Scientist: The surface this nanobody covers is mostly helix, with some adjoining loop and strand, on a stress-response A/B barrel domain-containing protein from Microbacterium.

The target sequence is: MAIRHIVLFQLAASDPETRAAHAAEAKERLEALVGVVPGLLELTVSRNAAYEGENHDIVLDALFPDLAALEAYQVHPAHVEAARFVGSVRSGRAAIDLEV

The starting nanobody, numbered sequentially along its chain, is: QVQLVESGGGLVQAGGSLRLSCVVSGSTSRYTLYGWYRQAPGKQRELVAAISPGGFIGYVDSVKGRFTISKDNAKKTVYLQMNSLKPEDTADYFCNLFNPFGTGGDVWGQGTQVTVSS

This is the structural model for those sequences.
């Protein structure tokens, strides 16, 4: 059963230009994982368009062929490096994993 | 307060083996990723191996087949078995904890030196 992995992040920077730069770098690092991490079928990072301060700042939307692929992704060296960057700039995280 | 203590480094000839240990004290999340990093002189610190709570393991290509990461949950210890060592494996080796679901930063040990002589 395929898994759609959706993660919302709040970014920690209070300065809007810094927050935008961090969002852009998160997008670049995370989207570069497609073609690098086996089993990662799709991954997009998108910026929140409305209600800044109320909504989360970015969303990661990824597709995996099964739960095992999602779990392998979590420990893949390329993902760990991207996750470390995101962890250094985020202040909040919410996630859901859906069977699709 | 989580603390990490590495041990097991030393001087070894090329082709030899070492086993690094990282003892974790304090409370960790059940979601914590354990990792070994290394930093050679003049180089950036790089991930070598990581192990997830569910036992999934990742290695960088340069160590696949030679290094093995494992953990002993009862002892709160993470190991890196390093076989067939090469001079290019010479570096400071660091244990790292990363909780992808937490808001805190990484936890790092102080490192243990590995020197591989030709």
């Amino acid at each position: 059963m395929a898994i759609r992995h959706i993660v919302l992040f709040q970014l920690a920077a209070s300065d809007p230009e810094t927050r935008a730069a961090h969002a852009a770098e998160a997008k670049e690092r995370l989207e570069a994982l497609v073609g690098v991490v086996p089993g990662l079928l799709e991954l997009t990072v998108s910026r929140n368009a409305a209600y800044e301060g109320e909504n989360h700042d970015i969303v990661l939307d990824a597709l995996f062929p099964d739960l095992a692929a999602l779990e392998a992704y979590q420990v893949h060296p390329a993902h760990v490096e991207a996750a470390r960057f995101v962890g250094s700039v985020r202040s909040g995280r919410a996630a859901i994993d859906l069977e699709v | 307060q989580v603390q990490l203590v590495e041990s097991g480094g030393g001087l070894v000839q090329a082709g030899g083996s070492l086993r690094l240990s990282c003892v974790v004290s304090g409370s960790t999340s059940r979601y914590t990723l354990y990792g070994w990093y290394r930093q050679a002189p003049g180089k950036q610190r790089e991930l070598v191996a990581a192990i997830s709570p569910g036992g999934f393991i990742g290695y960088v290509d340069s160590v696949k087949g030679r290094f093995t990461i494992s953990k002993d949950n009862a002892k709160k210890t993470v190991y890196l078995q390093m076989n067939s060592l090469k001079p290019e494996d010479t570096a400071d080796y660091f244990c790292n904890l990363f909780n992808p679901f937490g808001t805190g930063g990484d936890v790092w040990g102080q490192g243990t030196q590995v020197t591989v002589s030709s």

How does it sit?

Colleague: The binder's CDR2 and framework lie against the helical stretch from target Ala68 to Arg84, while CDR3 reaches toward target Arg90 and Arg93. Structures and outcomes are computed, not measured, so each shift in binding is a model's judgment of the interface. Every trial is compared with the reference, the best design so far.

Scientist: What does T103I do in CDR3?

Colleague: It is predicted to be harmless. Threonine only grazes target Ser91, and the greasier isoleucine does the same. The starting design remains the reference.

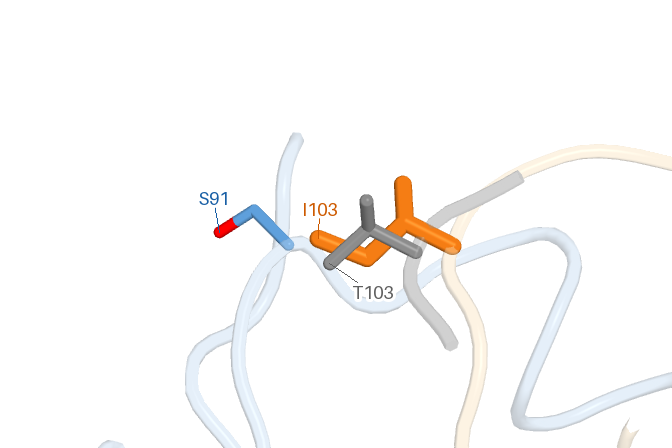
T103I near target Ser91, with the old side chain gray, the new one orange and the target's residues blue. Dashes in these pictures mark polar contacts in a single prediction; only those that persist from model to model count as bonds in the text.

Scientist: And L33V, in CDR1?

Colleague: That is predicted to diminish binding. Leucine lightly touches target Gln74 and Val80, while valine leaves the model unsure how the binder sits. The shorter side chain may lack the reach, so leucine stays.

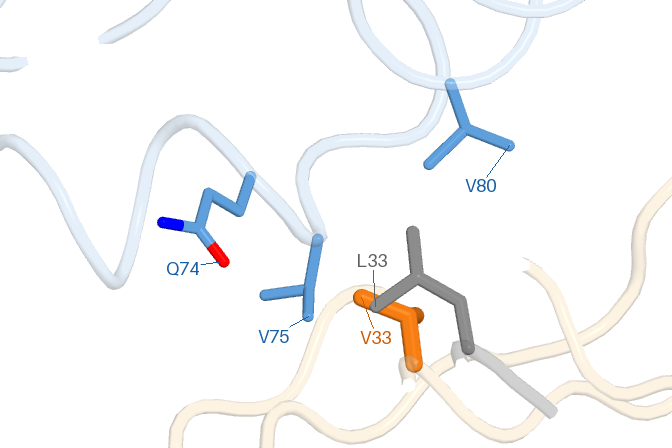
L33V with target Gln74, Val75 and Val80.

Scientist: What about P100W in CDR3?

Colleague: Predicted binding is about the same. Tryptophan keeps proline's backbone hydrogen bond to target Arg90 and adds contact with target His79 and Ala83, but binder Phe98 loses its packing against target Arg84. Gain and loss may cancel, and the change is not kept.

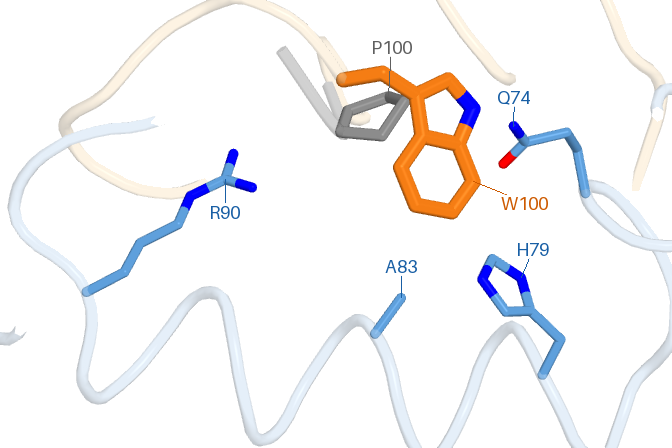
P100W with target Gln74, His79, Ala83 and Arg90.

Scientist: How does I57W fare in CDR2?

Colleague: It is predicted to be harmful. Isoleucine just brushes target Val75, and with tryptophan no reliable arrangement emerges. The large ring may be hard to accommodate, though the contacts cannot confirm that. Isoleucine stays.

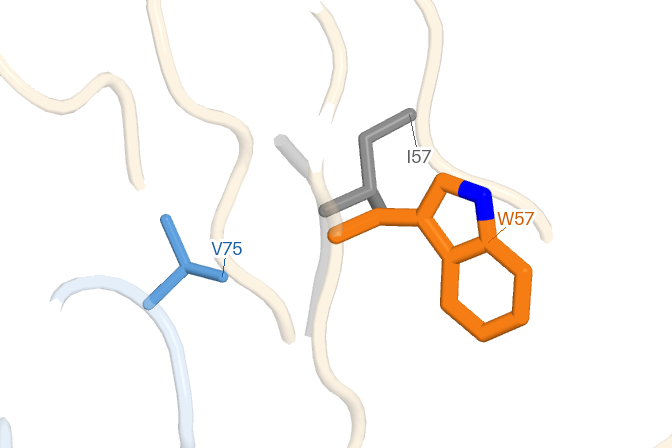
I57W beside target Val75.

Scientist: And Y59D, also in CDR2?

Colleague: The predicted effect is neutral. Both side chains only skim target Pro77. Elsewhere, binder Ser52 and the Gly54 backbone gain hydrogen bonds to target Glu71, while binder Phe56 slips off target Val75. That looks like an even trade, and the reference stands.

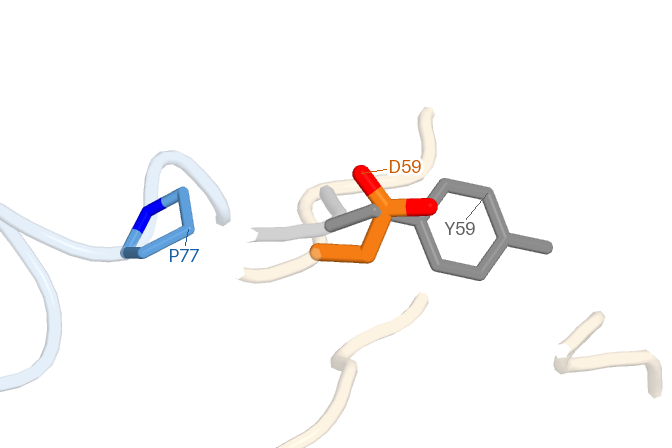
Y59D near target Pro77.

Scientist: What happens with F101L and G102A together in CDR3?

Colleague: The pair is predicted to diminish binding. In the reference, Phe101 rests against target Arg93 and the Gly102 backbone hydrogen-bonds to target Arg90. Afterward the binder's placement is uncertain. Losing the ring or stiffening the loop could be responsible, and neither change is kept.

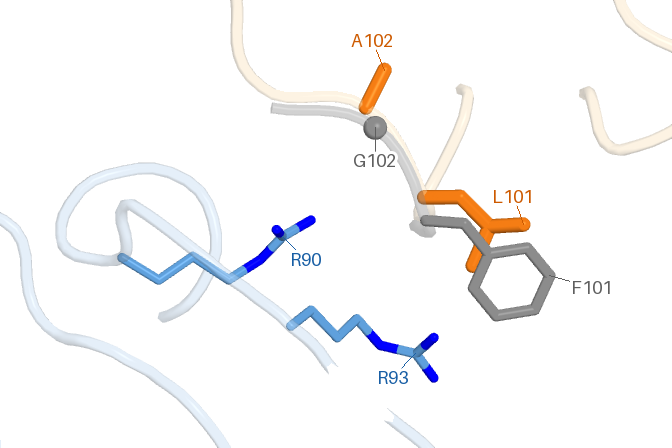
F101L and G102A with target Arg90 and Arg93.

Scientist: What does G54K do in CDR2?

Colleague: It is predicted to boost binding. Glycine makes no lasting contact, whereas lysine reaches target Glu71 and forms a salt bridge. Pairing opposite charges probably explains the gain, and this becomes the reference.

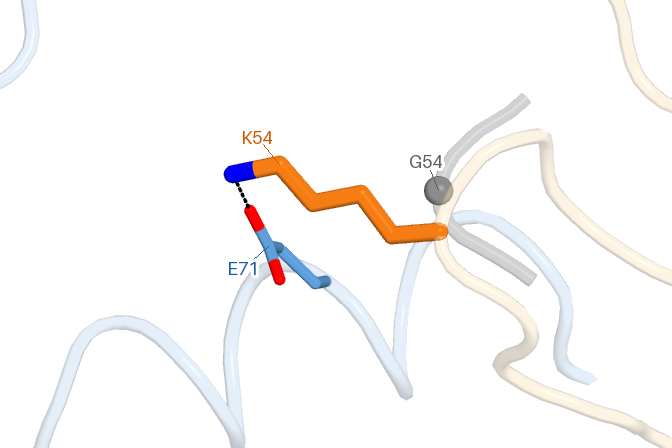
G54K with target Glu71.

Scientist: And F98H in CDR3?

Colleague: The prediction is that it is harmful. Phenylalanine lies against target Val80, Ala83 and Arg84, but the smaller, more polar histidine holds no steady contact. Binder Tyr37 and Trp108 gain packing against target Arg84, and binder Ala50 against target Val75, apparently without making up the loss. Phenylalanine stays.

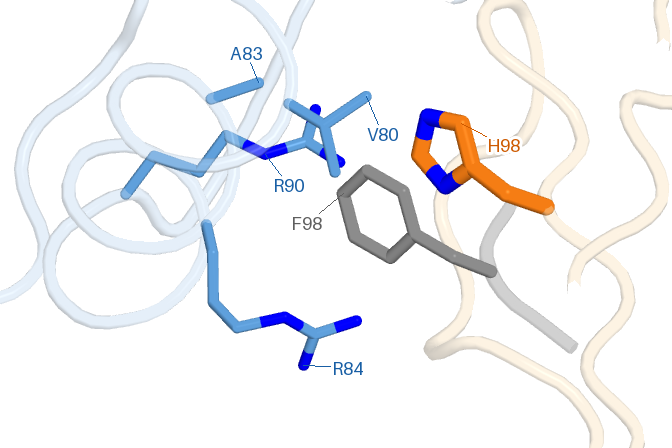
F98H with target Val80, Ala83, Arg84 and Arg90.

Scientist: How about P100D with G102P?

Colleague: Together they are predicted to diminish binding. Where proline made only glancing contacts, Asp100 forms salt bridges with target Arg90 and Arg93, and Pro102 preserves the backbone bond to Arg90. Binder Leu33, Tyr37 and Trp108 also gain packing, though Phe98 leaves target Val80. The contacts don't readily explain the decline, and attractive charge pairs are no guarantee. Both changes are dropped.

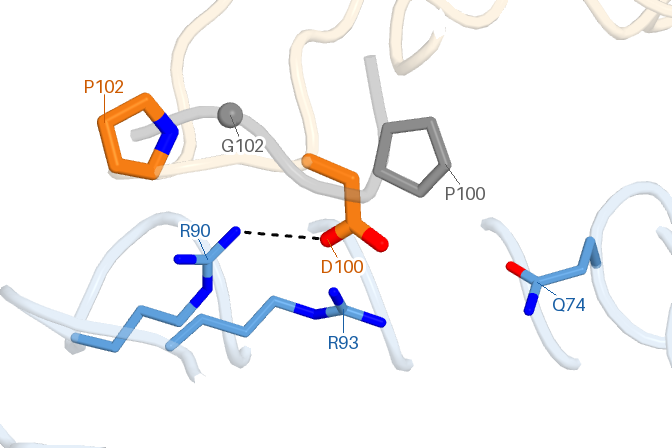
P100D and G102P with target Gln74, Arg90 and Arg93.

Scientist: What of K54R with G102A?

Colleague: That combination is predicted to be harmless. Arginine keeps the salt bridge to target Glu71 and also leans against it, while alanine retains the backbone bond to target Arg90. Either positive side chain seems to serve, and alanine's tolerance here casts suspicion on F101L in the earlier pair. The reference is unchanged.

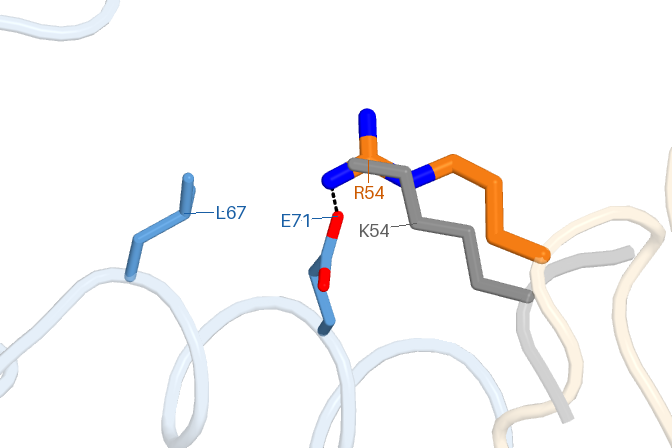
K54R with target Leu67 and Glu71.

Scientist: And L33K in CDR1?

Colleague: It is predicted to diminish binding sharply. Leucine now sits against target Val75, and with lysine the model finds no dependable placement. A charge probably suits this greasy spot poorly. Taken with the valine trial, that suggests both reach and hydrophobicity matter, so leucine stays.

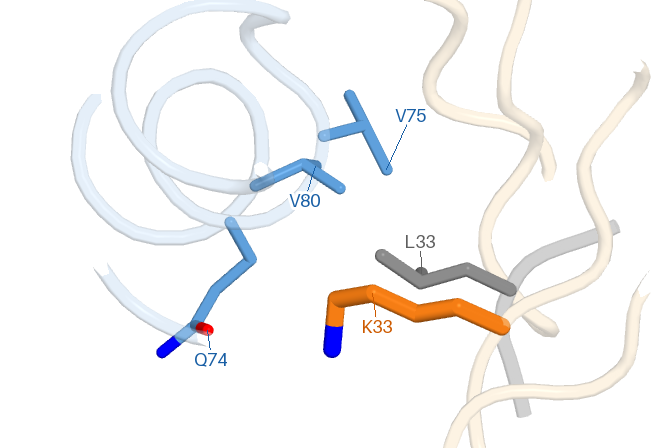
L33K with target Gln74, Val75 and Val80.

Scientist: What does P100L do?

Colleague: This change is predicted to be helpful. Proline hardly meets target Gln74, whereas leucine settles against it. Binder Leu33 also gains target Val80, although Phe56 loses target Ala72 and Phe98 loses target Ala83. Since tryptophan brought no gain, the benefit probably comes from fit more than bulk. This is the new reference.

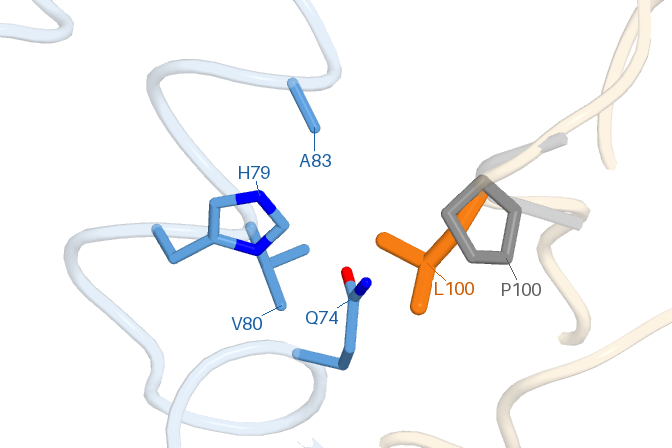
P100L with target Gln74, His79, Val80 and Ala83.

Scientist: How do F56D in CDR2 and F101L in CDR3 fare together?

Colleague: They are predicted to be very harmful. Phe56 covers target Ala68, Glu71 and Val75; aspartate keeps only Val75 and brings a negative charge close to Glu71. Leu101 loses the ring's packing against target Gln74 and Arg93 and the backbone bond to target Arg90, and binder Leu100 comes off Gln74. Repulsion and lost packing may both contribute, so the blame cannot be divided. Both phenylalanines stay.

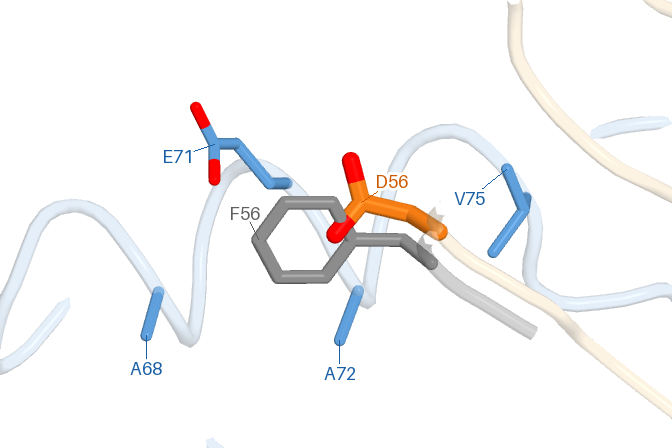
F56D with target Ala68, Glu71, Ala72 and Val75.

Scientist: What about G102E with T103I?

Colleague: The pair is predicted to boost binding. Glu102 gives up glycine's backbone bond and only brushes target Arg90, and binder Phe101 leaves target Gln74. But Ile103 nestles against target Arg90 and Ser91, where threonine made little contact. T103I alone was neutral in the starting design, so the gain may depend on the glutamate or on the intervening changes. Both join the reference.

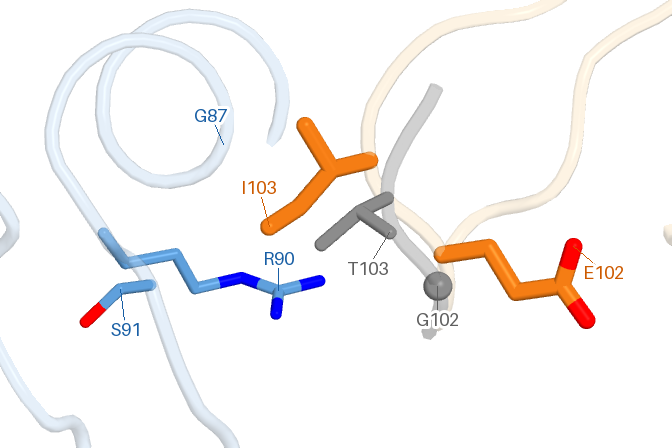
G102E and T103I with target Gly87, Arg90 and Ser91.

Scientist: And L100P, which restores the original residue?

Colleague: It is predicted to diminish binding greatly. Leucine's contact with target Gln74 disappears, proline only skims target Arg90, and binder Phe101 loses its backbone bond to that arginine. Leucine may therefore help position the loop as well as touch the target, and it stays.

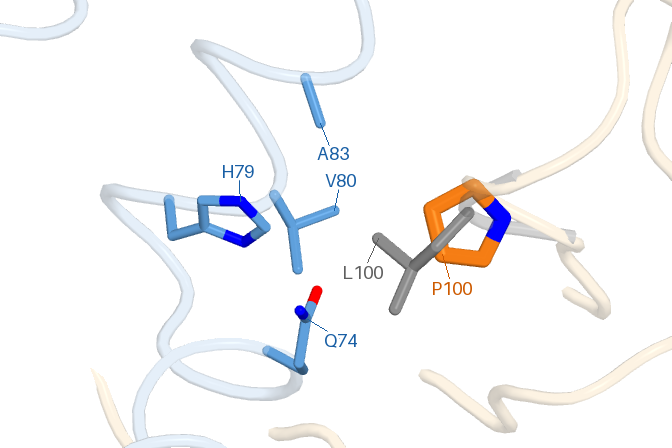
L100P with target Gln74, His79, Val80 and Ala83.

Scientist: What does G58F do in CDR2?

Colleague: The change is predicted to be strongly harmful. Glycine lies just within reach of target Val75 and Pro77, and phenylalanine presses against both, along with target His76. Binder Phe98 and Asp106 gain some packing, but Leu33 and Leu47 lose target Val80, and Phe56 loses target Ala68. The ring may act as a wedge that shifts the binder. Glycine stays.

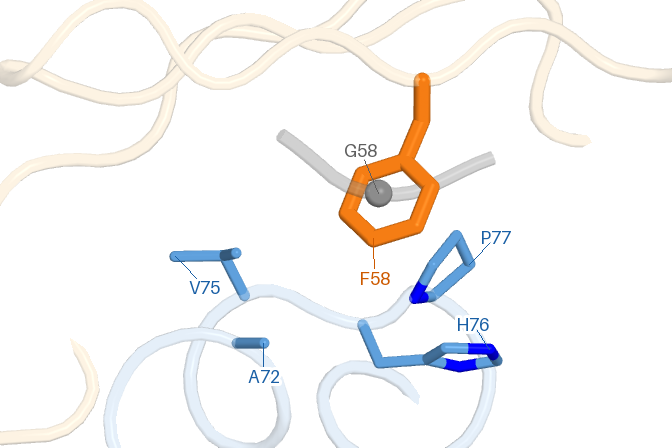
G58F with target Ala72, Val75, His76 and Pro77.

Scientist: And Y59F next door?

Colleague: It is predicted to be harmless. With or without the hydroxyl, the ring only grazes target His76 and Pro77. As with aspartate, this side chain seems to matter little, and the reference stands.

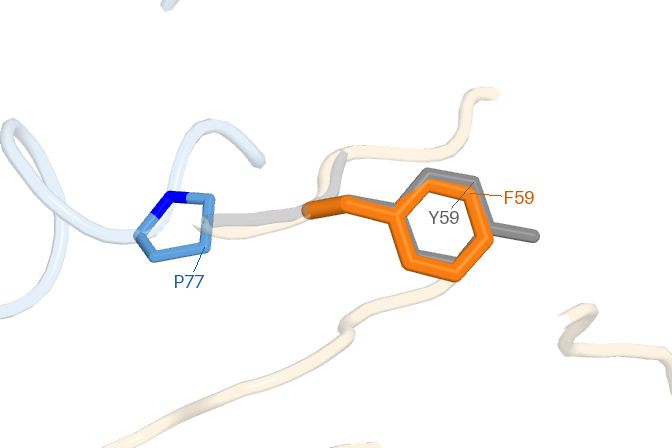
Y59F near target Pro77.

Scientist: What happens with T28I in CDR1 and F98W in CDR3?

Colleague: Those changes are predicted to diminish binding. Binder residue 28 has no steady contact either way. Trp98 keeps target Val80 and Arg84 and adds Ala83, and binder Lys54 gains packing against target Glu71. However, binder Leu33 loses target Val80, Phe56 loses target Val75, and Phe101 loses its bond to target Arg90. The larger ring may unsettle its neighbors, though T28I cannot be ruled out. Neither is kept.

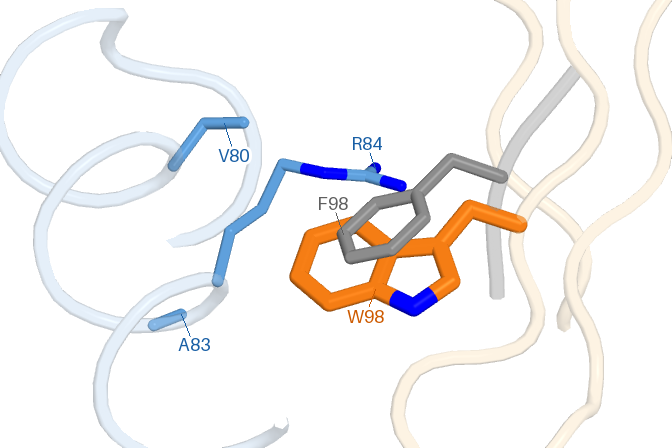
F98W with target Val80, Ala83 and Arg84.

Scientist: Which design comes out best overall?

Colleague: The one carrying G54K, P100L, G102E and T103I. It is predicted to bind far better than the start, and its modelled interface is confident.

Its sequence is: QVQLVESGGGLVQAGGSLRLSCVVSGSTSRYTLYGWYRQAPGKQRELVAAISPKGFIGYVDSVKGRFTISKDNAKKTVYLQMNSLKPEDTADYFCNLFNLFEIGGDVWGQGTQVTVSS

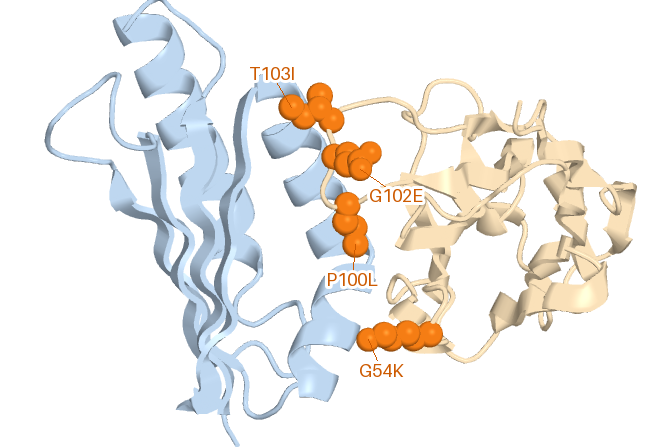
The whole final complex, with the target pale blue, the binder pale orange and the side chains that differ from the start as orange spheres.

Scientist: So what does this target want from a binder?

Colleague: The predictions favor a close-fitting hydrophobic core with polar partners around it. Binder Leu33, Leu47, Phe56, Val60 and Phe98 together cover target Ala68, Ala72, Val75, Pro77 and Val80. A positive side chain at binder position 54 suits target Glu71. Target Arg84 takes hydrogen bonds from binder Tyr37 and Asn96 and a salt bridge from Asp106, although no trial varies those residues.

In CDR3, the predictions favor Leu100 against target Gln74 and Phe101 against target Arg93, with the latter's backbone bonded to target Arg90. Ile103 lies against target Arg90 and Ser91, and is favored in combination with Glu102. Binder position 59 appears tolerant.

They disfavor a shorter or charged side chain at binder position 33, large rings at 57 or 58, histidine at 98 and a return to proline at 100. From paired changes, and so less certainly, they also disfavor a negative charge at 56, tryptophan at 98 and leucine at 101. Above all, new contacts appear to be worth little when they displace the packing already there.